Scientist: The target is an Hpt domain-containing protein from Rhodobacterales: MFDFTPPSEHTGFASSDAFDELRGFVEEHREGLFAAAELLGATPGLRLAQAALDGVAAPQLPTRSTMRALAGLLDLLMLEHVHDPSRIEAAQFALIDPASPVVEDICLLADGLEEALTSCQEGVAGRAAA

The starting nanobody, numbered sequentially along its chain, is: DVQLVESGGGSVQAGGSLRLSCAASGRTSSIKANAWFRQAPGKEREFVVAINRNRGSTSYADSVKGRFTISVDNAKDTVYLQMNSLKPEDTAVYYCAASEFGTFWYSRFDYWGLGTQVTVSS

Co-folded model of the target and the binder:
């Protein structure tokens, strides 16, 4: 009997492969994600990033709590709440020079995290035919 | 390149409704976010609403929450702004904008329409 599939791609854990890609993204951009979260959300933003990134770095699959933290981190990076005056994001956003090079850095981090998370949500255990 | 053309502006009494359209053409598949901005005479251009096309998430300026709704028709490459319960303070030129990023930074919206006038009278 011939094995038709590569070992890691066909273990029946396609969601595990997508999480490995998410983990890789987080490891590569860890410092940038923390810096962006602190800039955009102050100490609460930093705590959110800590929870999300530690949860992704753990050896097991991310928990529901970790996924909520990741969704919150993505909302922060995407500026979802900067126009809500009851939230710290509004005050932090007002302090950022829109011409600063950090803006492009945040845009790239946000898009990268979104792509990685979308892959996890759309991932199907096993494989899909073309 | 992306071109944006607004339509649907006009004059309306306070309490009325208008629906703005923004037709996109060109390299529209590269667009990840759409937004509406507005500028009243003598004032700075201000954010009204944005939508991330992939997530469907939205962010509204506090002054329009509950009254305005953004939507996207991907098949027609058209973005809409439904404006209800209009107030004289909503009088402005409304601009459609688009970004190749999913974030809502004003400085990263590289594509802009020429604007459409909305006038709300008492």
């Amino acid at each position: 009997m011939f094995d038709f599939t590569p070992p890691s791609e066909h273990t029946g854990f396609a969601s595990s492969d997508a999480f490995d890609e998410l983990r890789g993204f987080v490891e590569e951009h860890r410092e940038g994600l923390f810096a962006a979260a602190e800039l955009l959300g102050a100490t609460p933003g930093l705590r959110l990033a800590q929870a999300a990134l530690d949860g992704v770095a753990a050896p097991q699959l991310p928990t529901r709590s970790t996924m909520r933290a990741l969704a919150g981190l993505l909302d922060l990076l995407m500026l979802e709440h900067v126009h809500d005056p009851s939230r710290i994001e509004a005050a932090q956003f007002a302090l950022i020079d829109p011409a600063s090079p950090v803006v492009e850095d945040i845009c790239l981090l946000a898009d990268g995290l979104e792509e990685a998370l979308t892959s996890c949500q759309e991932g199907v255990a096993g494989r899909a035919a073309a | 390149d992306v071109q944006l053309v607004e339509s649907g502006g006009g004059s309306v009494q306070a309490g009325g409704s208008l629906r703005l359209s923004c037709a996109a053409s060109g390299r529209t598949s590269s667009i990840k976010a759409n937004a509406w901005f507005r500028q009243a005479p003598g004032k700075e251009r201000e954010f009204v609403v944005a939508i991330n096309r992939n997530r469907g998430s939205t962010s509204y300026a506090d002054s329009v929450k509950g009254r305005f709704t953004i939507s996207v028709d991907n098949a027609k490459d058209t973005v809409y702004l439904q404006m209800n319960s209009l107030k004289p303070e909503d009088t402005a030129v409304y601009y459609c904008a688009a970004s190749e990023f999913g974030t809502f930074w004003y400085s990263r919206f590289d594509y802009w329409g020429l604007g459409t006038q909305v006038t709300v009278s008492s």

Colleague: All structures and binding effects here are computational predictions, not experimental measurements.

Scientist: Judge the binder's F104->Y/S107->A variant: does predicted binding drop?

Colleague: Yes, it drops. These CDR3 residues start with only light contacts, F104 with target M78, L79 and E80, and S107 with target P98 and V103. The variant cannot be placed reliably, so the cause is unclear. The starting design stays as the template.

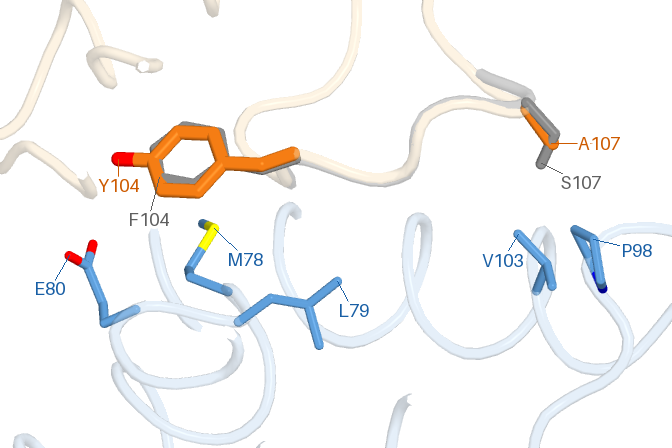
F104->Y/S107->A, with old side chains in gray, new ones in orange, and target M78, L79, E80, P98 and V103 in blue. Here and below, any dashes link polar atoms that lie close in one sampled model; a bond that most other predictions lack is treated as absent in the text.

Scientist: Evaluate the effect of T103->W on affinity.

Colleague: Predicted affinity decreases sharply. In CDR3, T103 rests against target M78 and C107. No dependable pose emerges with tryptophan, whose double ring is probably too large for that space.

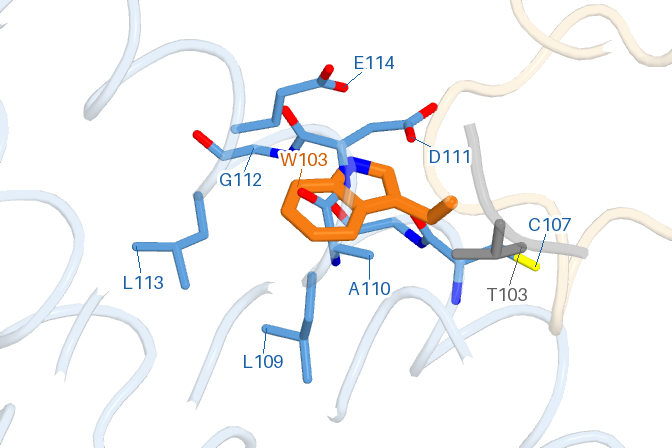
T103->W laid onto the earlier pose, with target residues C107 through E114.

Scientist: Is binding lost with F101->Y/W105->F?

Colleague: No, a large gain is predicted, and this becomes the template. In CDR3, Y101 keeps the contacts with target C107 and L108. Binder F105 retains target L79, F93, I96 and V103, trading L40 and C107 for I106. Binder N52 loses its hydrogen bond to target E114. The smaller ring at 105 may fit this hydrophobic patch better, but neither substitution can be credited alone.

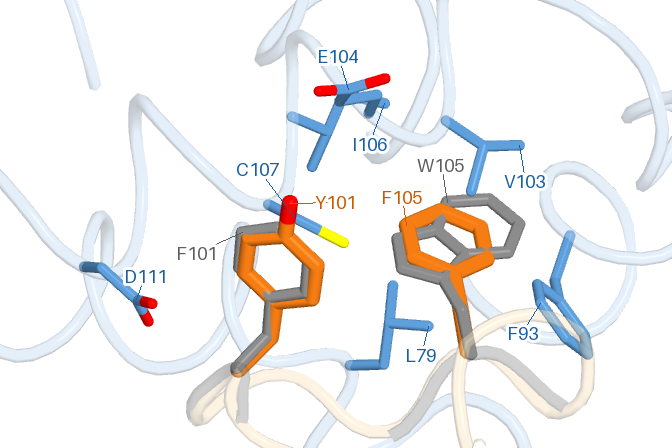
F101->Y/W105->F with target L79, F93, V103, E104, I106, C107 and D111.

Scientist: Tell me whether R108->S binds better or worse than the template.

Colleague: Far worse, by prediction. R108 in CDR3 lies against target V103 and C107, and the serine variant has no reliable pose. Serine is probably too short to cover that nonpolar surface as arginine's long side chain does.

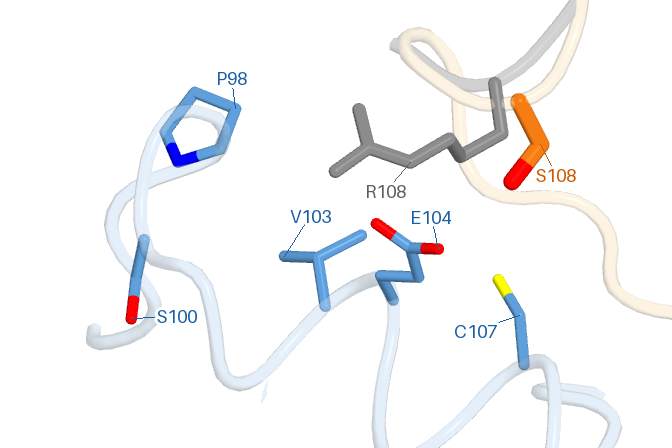
R108->S laid onto the earlier pose, with target P98, S100, V103, E104 and C107.

Scientist: Is T103->A worth pursuing for binding?

Colleague: Yes, it is predicted to bind better and becomes the template. Alanine keeps the contacts with target M78 and C107. Binder F104 now meets target E80, and target C107 gains binder F105 while losing binder R108. A smaller side chain may let the loop settle more snugly, consistent with the tryptophan result.

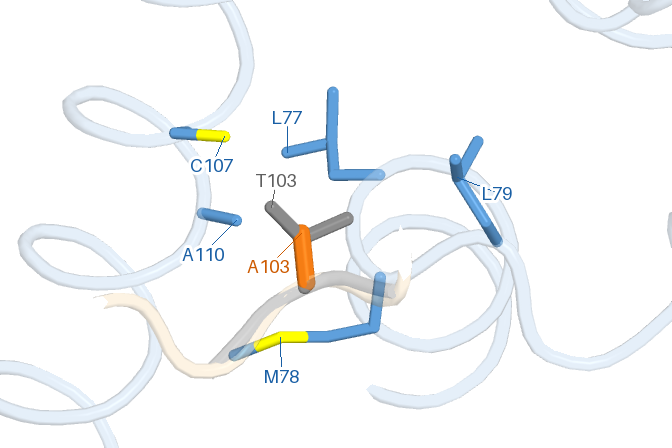
T103->A with target L77, M78, L79, C107 and A110.

Scientist: Judge F105->Y/Y106->R: does binding drop?

Colleague: Yes, predicted binding drops steeply. Binder Y105 hydrogen-bonds to the backbone of target P98 but loses target L79, I96, I106 and C107. Binder residue 106 moves from grazing target F93 to lying against H83. Binder A103 gains a backbone hydrogen bond to target D111, while binder F104 loses target L79. The hydroxyl may pull ring 105 off its hydrophobic patch, though the arginine could also contribute.

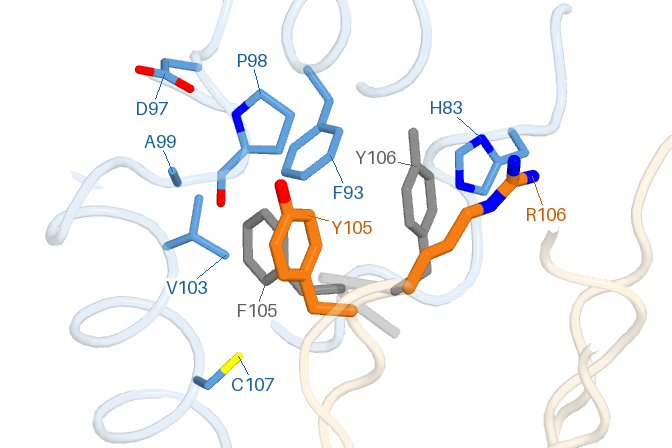
F105->Y/Y106->R with target H83, F93, P98, V103 and C107.

Scientist: How does N52->V/A103->P affect affinity?

Colleague: Predicted affinity decreases greatly. In the template, N52 in CDR2 only brushes target M78, while binder A103 sits against target M78 and C107. The variant has no trustworthy pose. Proline may distort CDR3, but its effect cannot be separated from valine's.

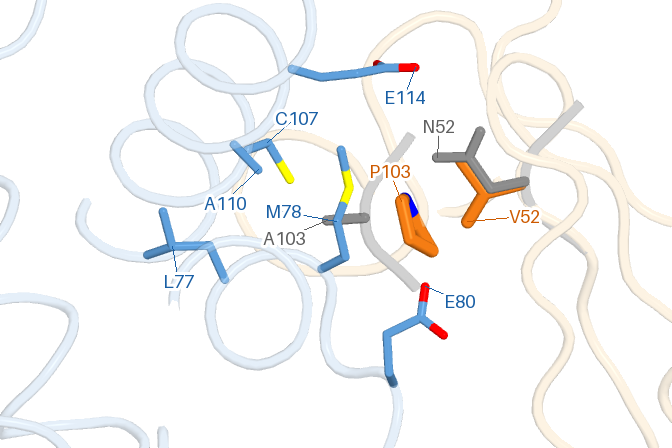
N52->V/A103->P laid onto the earlier pose, with target M78, E80, C107 and E114.

Scientist: Is binding lost with S57->Q?

Colleague: Yes, modelled binding declines sharply. S57 in CDR2 hydrogen-bonds to E80 in a target loop. Glutamine touches that glutamate without the bond, and binder F104 loses its contact there too. Serine's short reach seems to place its hydroxyl well.

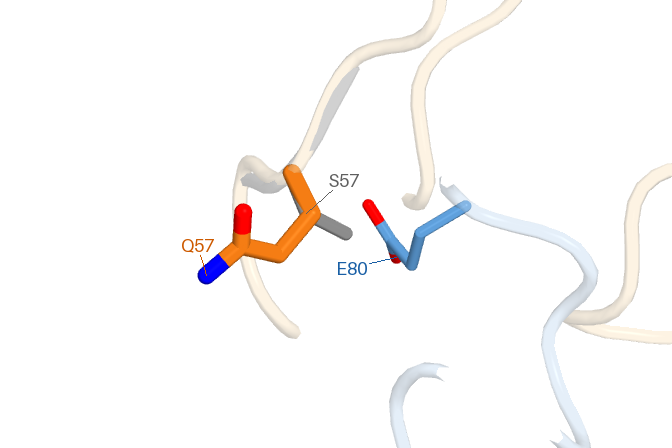
S57->Q with target E80.

Scientist: Does R55->Y leave binding better or worse than the template's?

Colleague: Much worse, in the predictions. R55 in CDR2 forms salt bridges with target D75 and E80 and contacts L74, M78 and E114. The variant cannot be positioned with confidence, plausibly because neutral tyrosine cannot replace the charge pairing at this acidic patch.

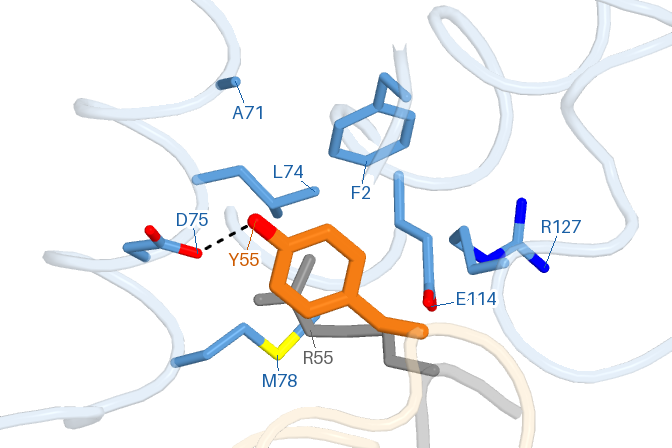
R55->Y with target A71, L74, D75, M78 and E114.

Scientist: Is the S59->Y variant worth pursuing?

Colleague: No, it is predicted to bind worse. This CDR2 position trades a hydrogen bond to the backbone of target E80 for contact with H83. Binder K32 loses its salt bridge to target D111, and binder F47 and A103 lose target H83 and C107, respectively. Such scattered losses suggest that the ring shifts the whole binder.

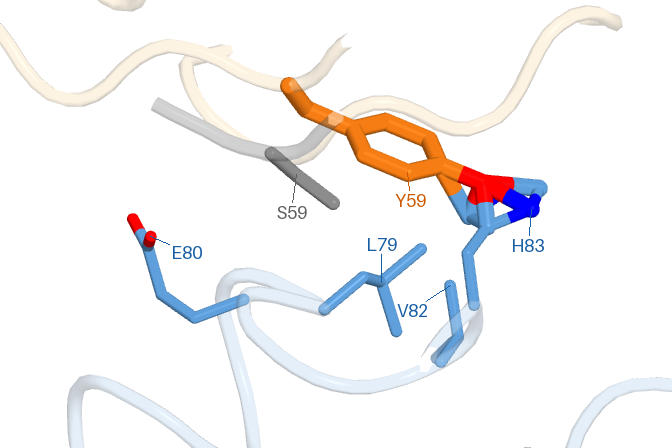
S59->Y with target L79, E80, V82 and H83.

Scientist: Judge Y106->P: does binding drop?

Colleague: No, predicted binding climbs, and this becomes the template. The tyrosine in CDR3 hardly reaches target F93, whereas proline nestles against it. Proline's compact ring suits an aromatic surface and may also steady the loop here.

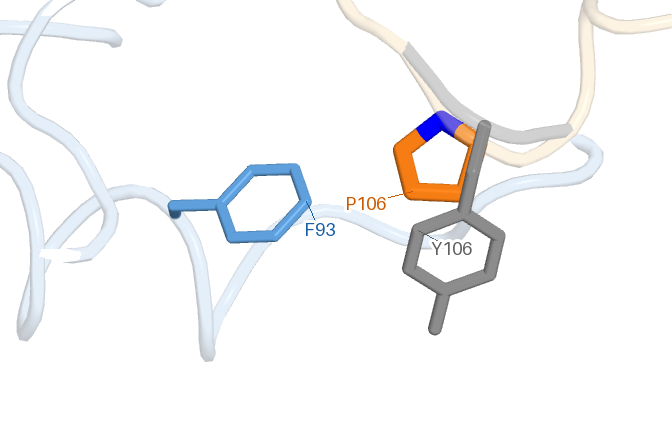
Y106->P with target F93.

Scientist: Evaluate the effect of S57->K/S59->Y on affinity.

Colleague: Computed affinity decreases sharply. Binder K57 forms a salt bridge with target D75, but both serine hydrogen bonds to target E80 disappear, and binder Y59 makes only glancing contacts. Binder R108 regains target C107, while binder D62 loses target P85 and binder F104 loses target L79 and E80. The new charge pair apparently cannot offset the loosened hold on this target loop.

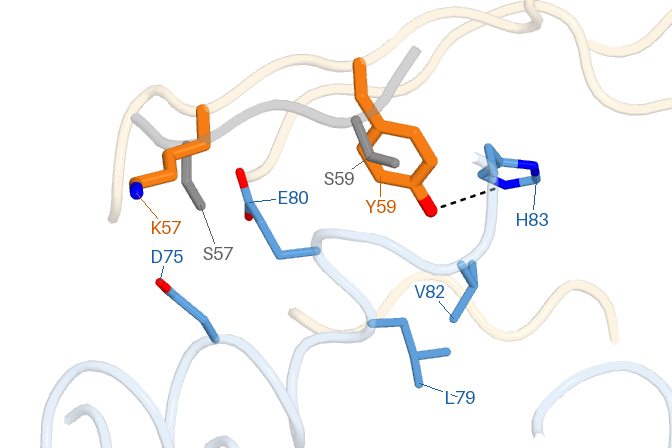
S57->K/S59->Y with target D75, L79, E80, V82 and H83.

Scientist: Is binding lost with T58->M?

Colleague: No, predicted binding is about the same, so the template stays. Either residue at this CDR2 position only skims target E80, which probably leaves little to gain or lose.

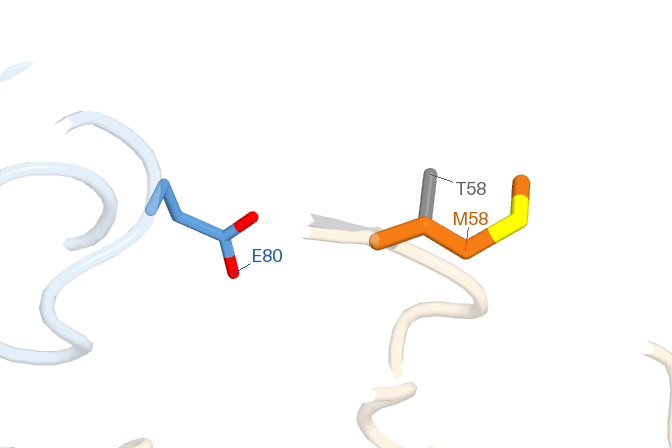
T58->M with target E80.

Scientist: Tell me whether E100->K binds better or worse than the template.

Colleague: Neither; predicted binding looks about equal. This CDR3 position has only marginal contact with target D111 either way, apparently too little for charge reversal to matter. The template keeps E100.

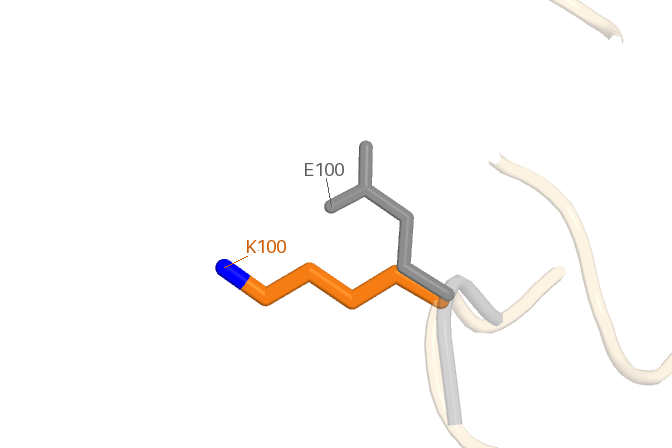
E100->K, with no target residue close enough to be drawn.

Scientist: Is N54->R worth pursuing?

Colleague: Not for binding, which is predicted to be essentially unchanged, so the template keeps N54. This CDR2 asparagine just grazes target E114. Arginine forms salt bridges with target E114 and E115 and touches T118, so the contacts do not explain the lack of gain.

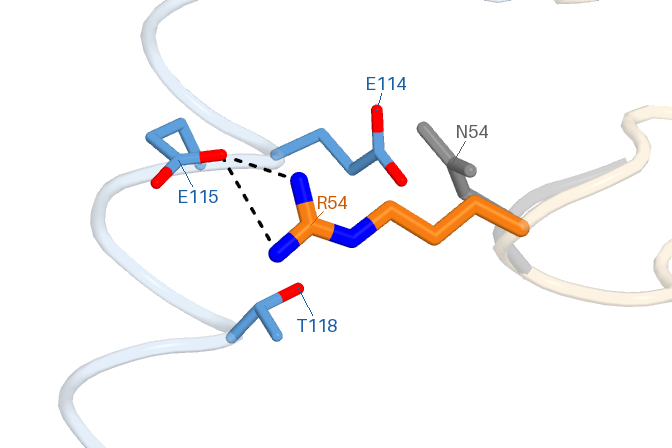
N54->R with target E114, E115 and T118.

Scientist: Judge S57->R/S107->D: does binding drop?

Colleague: Yes, it is predicted to drop. Binder R57 forms salt bridges with target D75 and E80, touches L74 and hydrogen-bonds to the backbone of A71. However, binder R55 loses those same salt bridges, suggesting that the arginines compete. Binder D107 touches target P98 without serine's hydrogen bond to its backbone. Binder N52 and N54 gain contacts with target E114, while binder Y101 loses target L108. Neither substitution can be blamed alone.

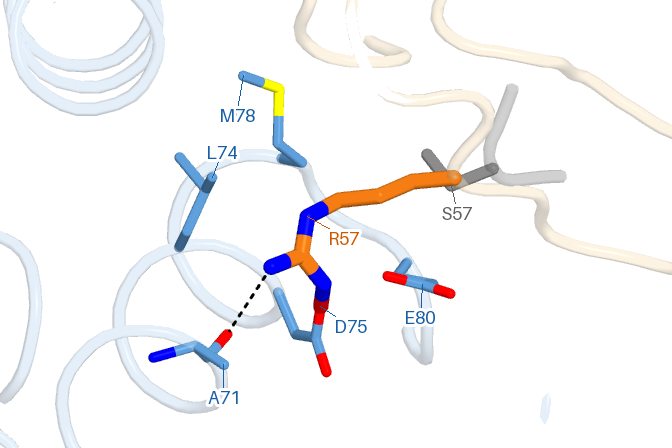
S57->R with target A71, L74, D75, M78 and E80.

Scientist: Which design is best overall?

Colleague: The template carrying F101->Y/T103->A/W105->F/Y106->P. It has a confidently modelled interface and is predicted to bind far better than the start: DVQLVESGGGSVQAGGSLRLSCAASGRTSSIKANAWFRQAPGKEREFVVAINRNRGSTSYADSVKGRFTISVDNAKDTVYLQMNSLKPEDTAVYYCAASEYGAFFPSRFDYWGLGTQVTVSS

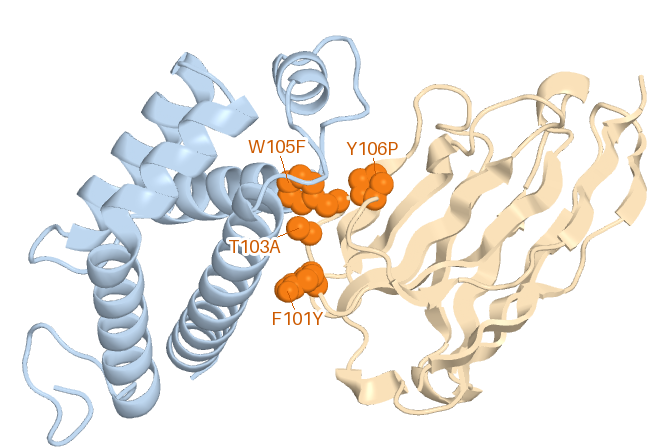
The final complex, with the target pale blue, the binder pale orange and the substituted side chains as orange spheres.

Scientist: What does this target want from a binder?

Colleague: The predictions favor a closely fitting, largely hydrophobic CDR3: small A103 against target M78, aromatic F105 among target L79, F93, I96, V103, I106 and C107, and compact P106 against target F93. Long binder R108 covers target V103. Binder Y101, introduced only alongside F105, contacts target C107 and L108 and hydrogen-bonds to E104 in the final model.

Around that core, they favor positive binder R55 pairing with target D75 and E80, and small hydroxyl-bearing binder S57 and S59 bonding to that same E80. The final model also links binder K32 and G102 to target D111, binder F104 to target M78 through E80, and binder S107 to target P98.

They disfavor bulk at binder positions 57, 59 and 103, tyrosine at 55 and serine at 108. Tyrosine at 105 and proline at 103 are suspect, though seen only in paired substitutions. Added salt bridges bring no predicted improvement in these variants, so preserving the existing network looks more useful.